# Substitutions in a nanobody against a staphylococcal DUF3168 protein

## The target surface

The binder covers a helical face near the N terminus of a DUF3168 domain-containing protein from Staphylococcus, together with a neighbouring strand and its flanking loops. The binder is a 119-residue nanobody, numbered sequentially along its chain rather than by an antibody convention. All structures here are computed rather than measured, so every effect on binding is a prediction.

Target sequence: MSRHPLVRMYQLINSNDELVQLIKSKQKTKTDELPIFTFKIPETYQKTEYAPFIRLTVINLGNAVYRDNDSDHYLFSFAVETFAKSISEAYEISQKIISIFKTIDSKCFAQDLSEDEEFSLYNNMLSFRVLLNGKEQ

Starting binder: QVKLQESGGGLVQPGGSLRLSCASSVPLGTLEAIGWYRQAPGKQRELVAGIFSGGVIEYADSVKGRFTISRDDAKNTVFLQMNSLTTEDTAVYYCNAVLMRDYLLRMYWGQGTQVTVSS

Predicted structure:
């Protein structure tokens, strides 16, 4: 198996029913698609009324990590940013995201809260690290 | 937008077989991923089988050796052959596709097809 690691993380969170329902319960303007984006958030979603929304980004996709005689694992680091109208909303969603990635032994090693004054949103950035098997990639 | 249409679900006895089909409105080669998820009552939706960019195939451990995913590029169709079915395979099965373009990922779902395994 060799899924691109970001696709794997995207599928894991976007297919989790509890997270999907939590996000939808907070949306003022409902959308057909769950508002989970990679790298860029489309300008049409950069509005308070569409919050909460999530951005996935790659921090580092490392080369193979040697194990025994052969390179069969690698370290993948990625960020999950929750943009929300309040700190408590951002934290609630972030806690669910943390629990989802625990299921694949991906540890959250940082949380960085900031405010986007232009759009009146809070951004809670979670940083994750996971060791992936090259054969399972 | 990608439209996905499942077919082939139904009622089957334990030990039986079903073949699910999913027709895609876009060529399968343009997709980052296409495959099948399932959701049993009260359970989380789980990946059953997927075909990923580069022709890589993944199966859930619970279905390995019993289920086979395949594709027909000329018909834009992906299939799930399900053999040796048990009551634990009872679920709604969803076709799922991921499109990546310019670093934007979008995920699309079919409406689902019910598979029920019971005597």
């Amino acid at each position: 198996m060799s899924r691109h690691p970001l696709v794997r993380m995207y599928q894991l969170i976007n297919s989790n029913d509890e997270l999907v329902q939590l996000i939808k319960s907070k949306q003022k303007t409902k959308t057909d698609e769950l508002p989970i984006f990679t790298f860029k958030i489309p300008e049409t979603y950069q509005k308070t009324e569409y919050a909460p929304f999530i951005r996935l980004t790659v921090i580092n996709l490392g080369n193979a990590v040697y194990r025994d005689n052969d390179s069969d694992h690698y370290l993948f680091s990625f960020a999950v940013e929750t943009f929300a109208k309040s700190i408590s909303e951002a934290y609630e969603i972030s806690q669910k995201i943390i629990s989802i990635f625990k299921t694949i032994d991906s540890k959250c090693f940082a949380q960085d809260l900031s405010e986007d004054e232009e759009f009146s949103l809070y951004n809670n950035m979670l940083s994750f690290r996971v060791l992936l098997n090259g054969k399972e990639q | 937008q990608v439209k996905l249409q499942e077919s082939g679900g139904g009622l089957v006895q334990p030990g039986g077989s079903l073949r699910l089909s999913c027709a895609s409105s876009v060529p399968l080669g343009t997709l980052e991923a296409i495959g099948w998820y399932r959701q049993a009552p009260g359970k989380q939706r789980e990946l059953v089988a997927g075909i990923f960019s580069g022709g890589v195939i993944e199966y859930a451990d619970s279905v390995k050796g019993r289920f086979t995913i395949s594709r027909d590029d000329a018909k834009n169709t992906v299939f799930l052959q399900m053999n040796s079915l048990t009551t634990e395979d009872t679920a709604v099965y969803y076709c799922n596709a991921v499109l990546m373009r310019d670093y934007l990922l979008r995920m699309y779902w079919g409406q689902g097809t019910q598979v029920t395994v019971s005597s």

Each mutant is built from, and compared with, the best design so far, called the parent. Substitutions are always in the binder.

## CDR3 and the target strand

Changing N to Q at position 96 and R to Q at position 106 makes the binder's predicted binding far worse. In the parent, N96 only grazes target Q11, while R106 forms a salt bridge with target E33. Glutamine cannot supply that charge, but the mutant has no reliable docked model, and neither substitution can be singled out.

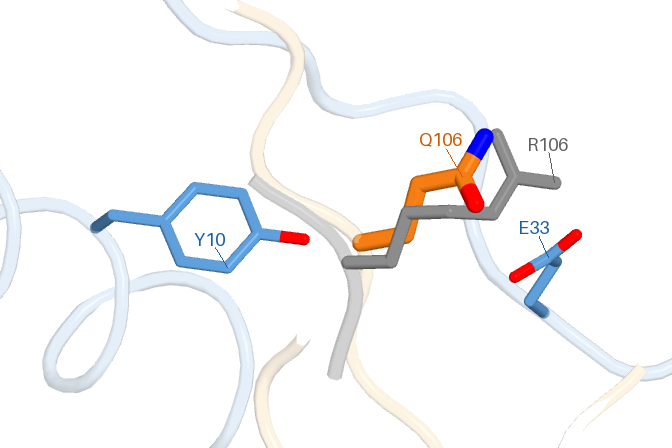
R to Q at position 106 beside target Y10 and E33, with the old side chain gray, the new one orange and target residues blue, as in all close-ups. Throughout, dashed lines are the polar contacts of just the one model drawn; the text counts only contacts that most of the models share.

The binder bearing L to Y at position 105 and R to K at position 106 is predicted to fall far short of the parent. L105 rests against target V7, Y10 and T38, and its backbone hydrogen-bonds to T38. Lysine preserves the charge at 106, so crowding by the larger tyrosine is plausible, although the mutant's placement is too uncertain to confirm it.

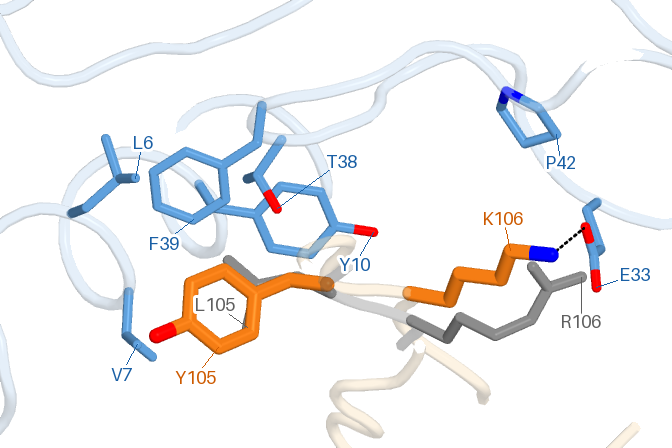
L to Y at position 105 and R to K at position 106, near target V7, Y10, E33 and T38.

Introduced alone, L to M at position 104 is a large improvement in predicted binding. Leucine lies against target K40, whereas methionine reaches target F37 and Y45, aromatic partners that probably suit its flexible, sulfur-containing chain. The binder also shifts: E32 replaces E58 as the salt-bridge partner of target R3, F52 moves from R3 to target H4, and L47 meets target R8. This mutant becomes the parent.

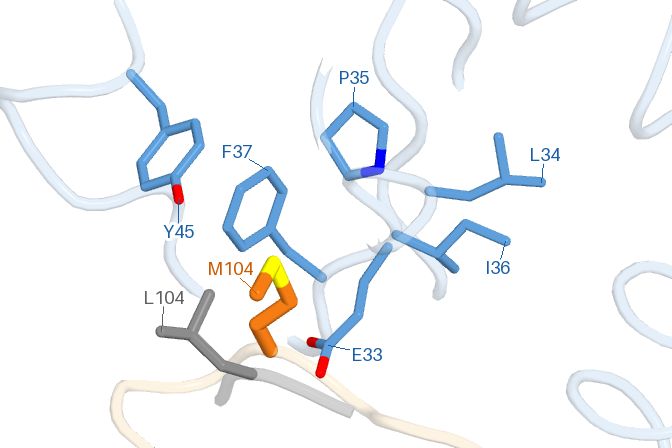
L to M at position 104 near target P35, F37 and Y45, with the old binder laid onto the new pose.

## The helical face

With F to Y at position 52 and R to I at position 106, the binder is expected to underperform the parent. F52, in CDR2, covers target H4, V7 and Q11. Tyrosine adds a hydrogen bond to Q11 but trades H4 for R3 as the binder shifts. I106 still touches target E33, without the salt bridge. Binder E32, L47 and V56 lose their respective contacts with target R3, R8 and H4, which may outweigh gains such as a renewed bridge from binder E58 to R3.

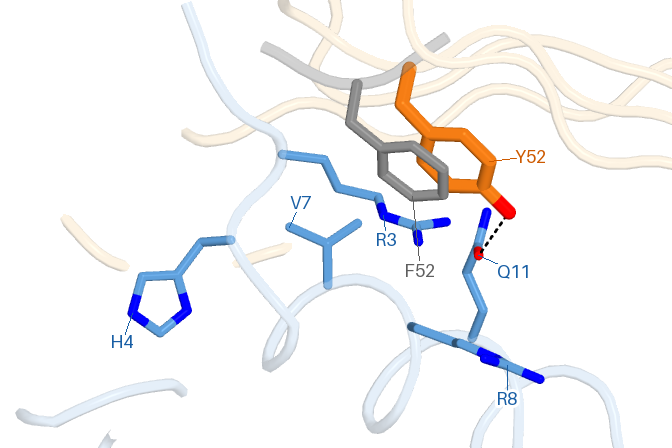
F to Y at position 52, with target R3, H4, V7, R8 and Q11.

The mutant with F to E at position 52 binds far worse in the model. Glutamate pairs with target R3 but abandons H4, V7 and Q11, and the contacts of binder E32, L47 and V56 again lapse. A salt bridge here appears to be poor compensation for a ring lying across the helix.

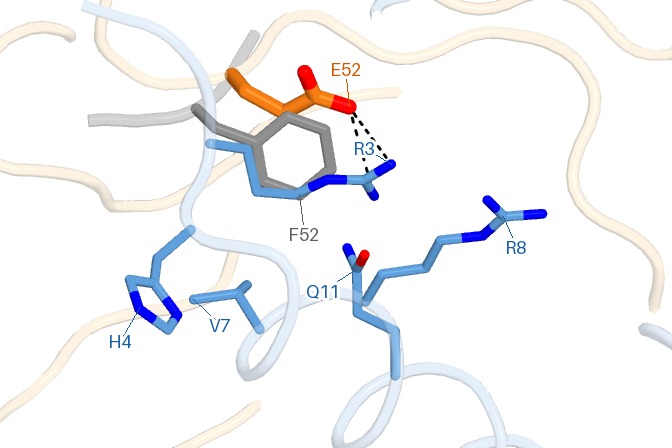
F to E at position 52, with target R3, H4, V7, R8 and Q11.

For F to Y at position 52 alone, predicted binding deteriorates relative to the parent. The ring stays on target H4, V7 and Q11 and gains the hydrogen bond to Q11, while binder Y37 and W109 reach target S15. However, binder E32, L47 and V56 again lose their partners, suggesting that in this parent the hydroxyl is accommodated at the expense of nearby contacts.

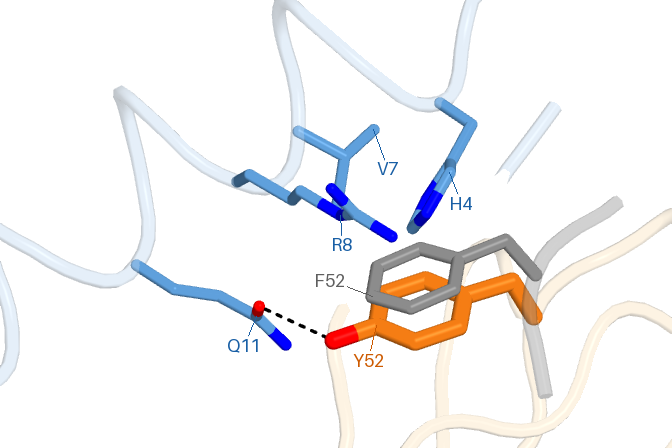
F to Y at position 52, with target H4, V7, R8 and Q11.

Reverting M to L at position 104 while changing M to Q at position 107 makes predicted binding far worse. In the parent, M104 contacts target F37 and Y45, and M107 lies along target Y10, Q11 and N14, with a backbone hydrogen bond to Y10. No dependable complex emerges. Undoing the earlier gain probably contributes, so the cost of the more polar glutamine is unresolved.

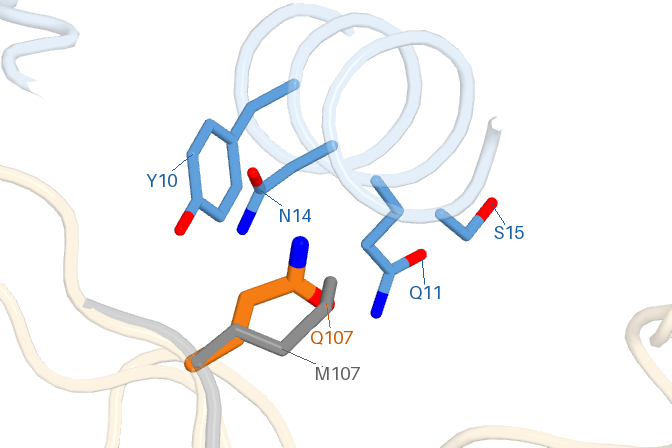
M to Q at position 107 near target Y10, Q11, N14 and S15, with the mutant laid onto the earlier design's pose.

The binder bearing V to P at position 56 is predicted to perform like the parent. Both small, nonpolar residues sit against target H4, consistent with the unchanged outcome. The parent keeps valine.

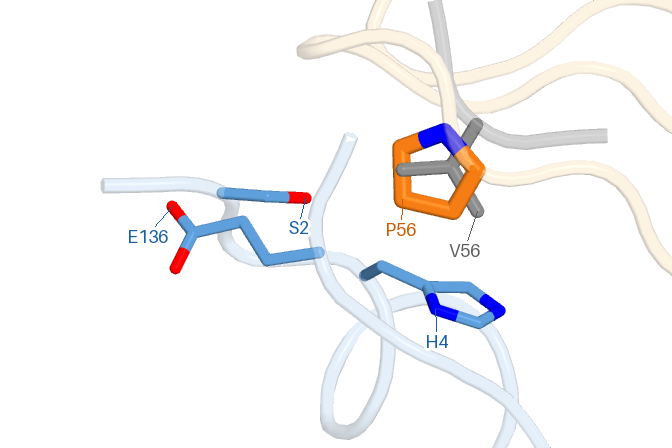
V to P at position 56, with target S2, H4 and E136.

Together, F to N at position 52 and I to N at position 57 are a large setback for predicted binding. N52 touches only target R3, and N57 finds no steady partner where isoleucine met target Q137. The binder shifts, with E58 replacing E32 at R3. Small polar amides probably cover this surface poorly, though their separate effects are unknown.

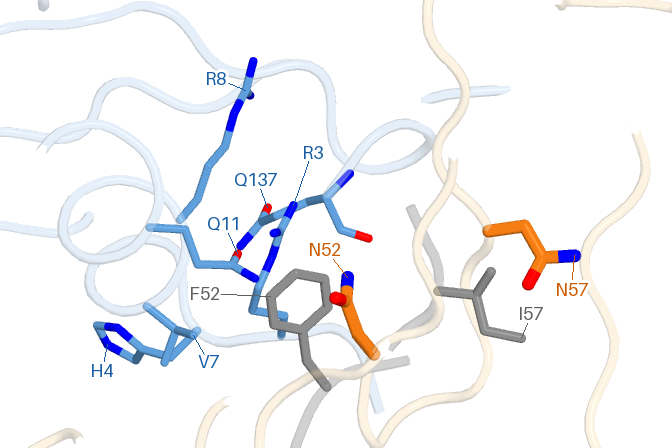
F to N at position 52 and I to N at position 57, near target R3, H4, V7, Q11 and Q137.

With F to E at position 52 and V to A at position 56, the binder is expected to trail the parent by a wide margin. E52 engages target R3 through a salt bridge and a hydrogen bond to its backbone, while A56 lies on target S2 instead of H4. In the shifted pose, binder E58 also loses its hydrogen bond to H4. Since E52 alone is already costly, losing the ring may suffice to explain the result.

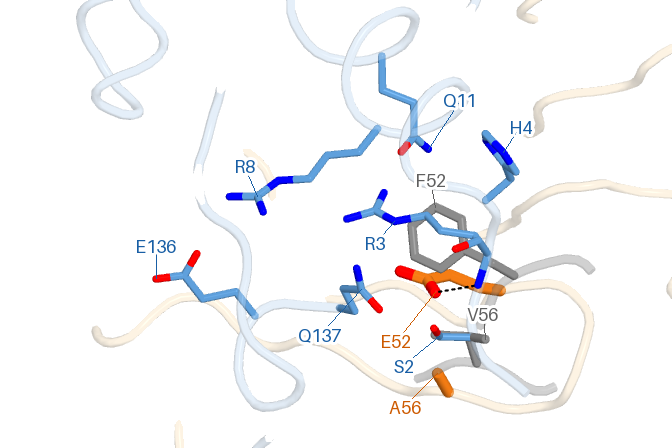
F to E at position 52 and V to A at position 56, near target S2, R3, H4, R8 and Q11.

## Charged and nonpolar patches across the site

The mutant combining M to E at position 100 with R to I at position 106 is predicted to bind better. Methionine merely rests against target R3, whereas glutamate forms a salt bridge with it, this time with F52 retained. I106 stays against target E33 but gives up its ionic pairing, and binder Y37 gains contact with target Q11. The new bridge is a plausible source of the gain, although neither substitution is tested alone. Both pass into the new parent.

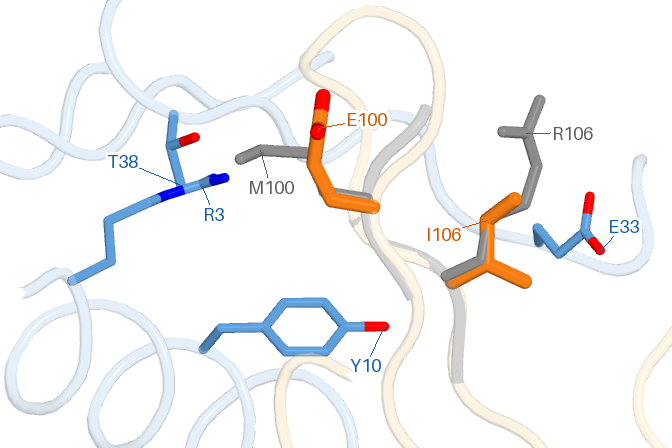
M to E at position 100 and R to I at position 106, with target R3, Y10, E33 and T38.

For E to N at position 58 with V to M at position 98, predicted binding deteriorates sharply. In the parent, E58 hydrogen-bonds to target H4 and forms a salt bridge with target R8, while V98 sits against target V7, Y10 and Q11. Lost charge or added bulk could be responsible, but the mutant cannot be placed reliably enough to tell.

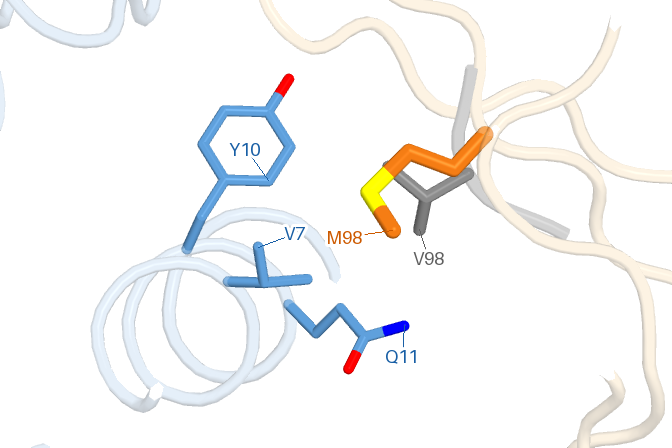
V to M at position 98, with target V7, Y10 and Q11.

Changing F to L at position 52 and L to P at position 105 makes modelled binding far worse. F52 now spans target H4, V7, R8 and Q11. L105 contacts target Y10 and T38, and its backbone hydrogen-bonds to Y10 and to the backbone of target I36. Proline lacks an amide hydrogen and may disrupt this pairing, while leucine offers less surface than phenylalanine. Without a trustworthy docked model, both explanations remain tentative.

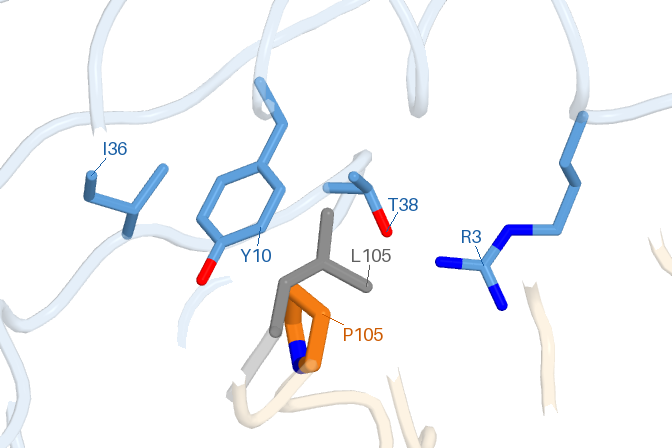
L to P at position 105 near target R3, Y10, I36 and T38, with the mutant laid onto the earlier design's pose.

The binder bearing F to Y at position 52 and V to P at position 56 is predicted to outperform the parent. Y52 gives up contact with target R8 but keeps H4, V7 and Q11 and hydrogen-bonds to Q11. P56 stays on H4, and binder Y37 leaves Q11. Individually, in the earlier parent, these substitutions are unfavourable and neutral, respectively. Here the contacts of binder E32 and L47 survive, perhaps because proline stiffens CDR2 or because E100 and I106 alter the setting. Both substitutions are carried forward.

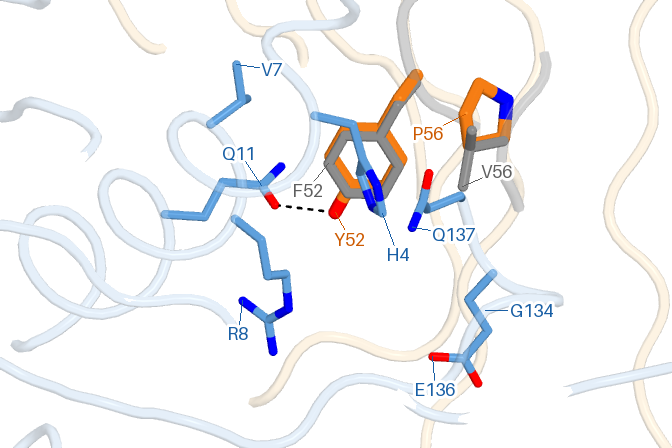
F to Y at position 52 and V to P at position 56, near target H4, V7, R8, Q11 and E136.

Introduced into this parent, M to F at position 104 is a large setback for predicted binding. Both residues touch target P35 and F37, so the contacts do not explain the loss. A rigid ring may fit less well than methionine's adaptable chain.

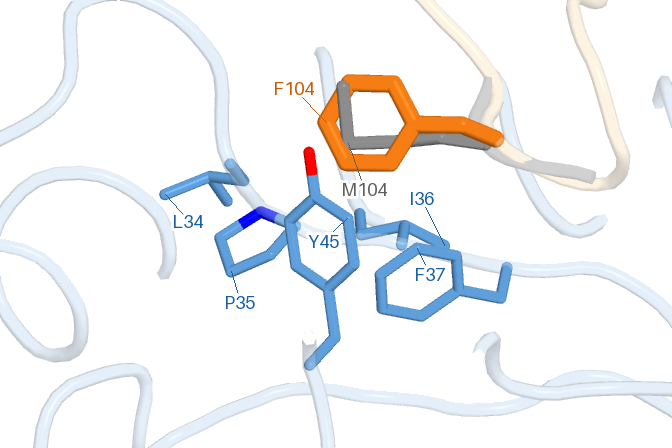
M to F at position 104, with target L34, P35, I36, F37 and Y45.

## The assembled interface

The best design overall carries Y52, P56, E100, M104 and I106. It is predicted to bind far better than the starting nanobody, and its interface is modelled with confidence.

Final binder: QVKLQESGGGLVQPGGSLRLSCASSVPLGTLEAIGWYRQAPGKQRELVAGIYSGGPIEYADSVKGRFTISRDDAKNTVFLQMNSLTTEDTAVYYCNAVLERDYMLIMYWGQGTQVTVSS

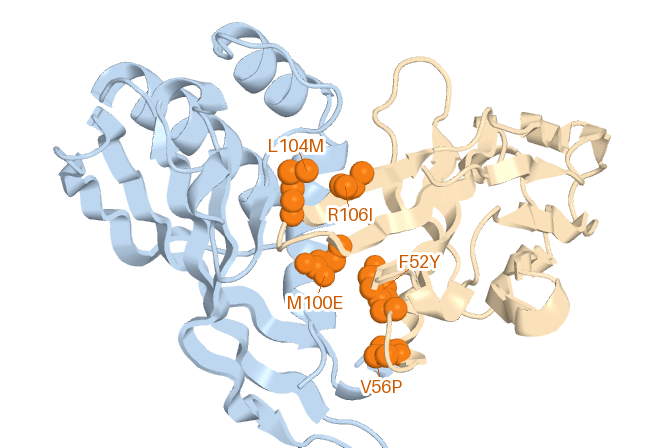
The whole final complex, with the target pale blue, the binder pale orange and side chains that differ from the start as orange spheres.

Along the target strand, the predictions favor a CDR3 that pairs through the backbones of Y103 and L105 with target T38 and I36. Methionine at 104, against target P35 and F37, is the best-supported side-chain choice, preferred over both leucine and phenylalanine. Nonpolar V98, L105 and M107 surround target Y10, although their replacements are tested only in pairs. Position 106 need not be positive, since isoleucine serves beside target E33 when E100 is present.

On the helical face, the predictions favor an aromatic ring at 52 over target H4, V7 and Q11, with tyrosine preferred only in the company of P56, E100 and I106. Complementary charges border this patch: binder E32 and E100 meet target R3, binder E58 meets target R8, and binder R45 meets target D17. The models argue against trading the ring at 52 for a small polar or acidic side chain and, less directly, against tyrosine or proline at 105, methionine at 98 or an uncharged residue at 58.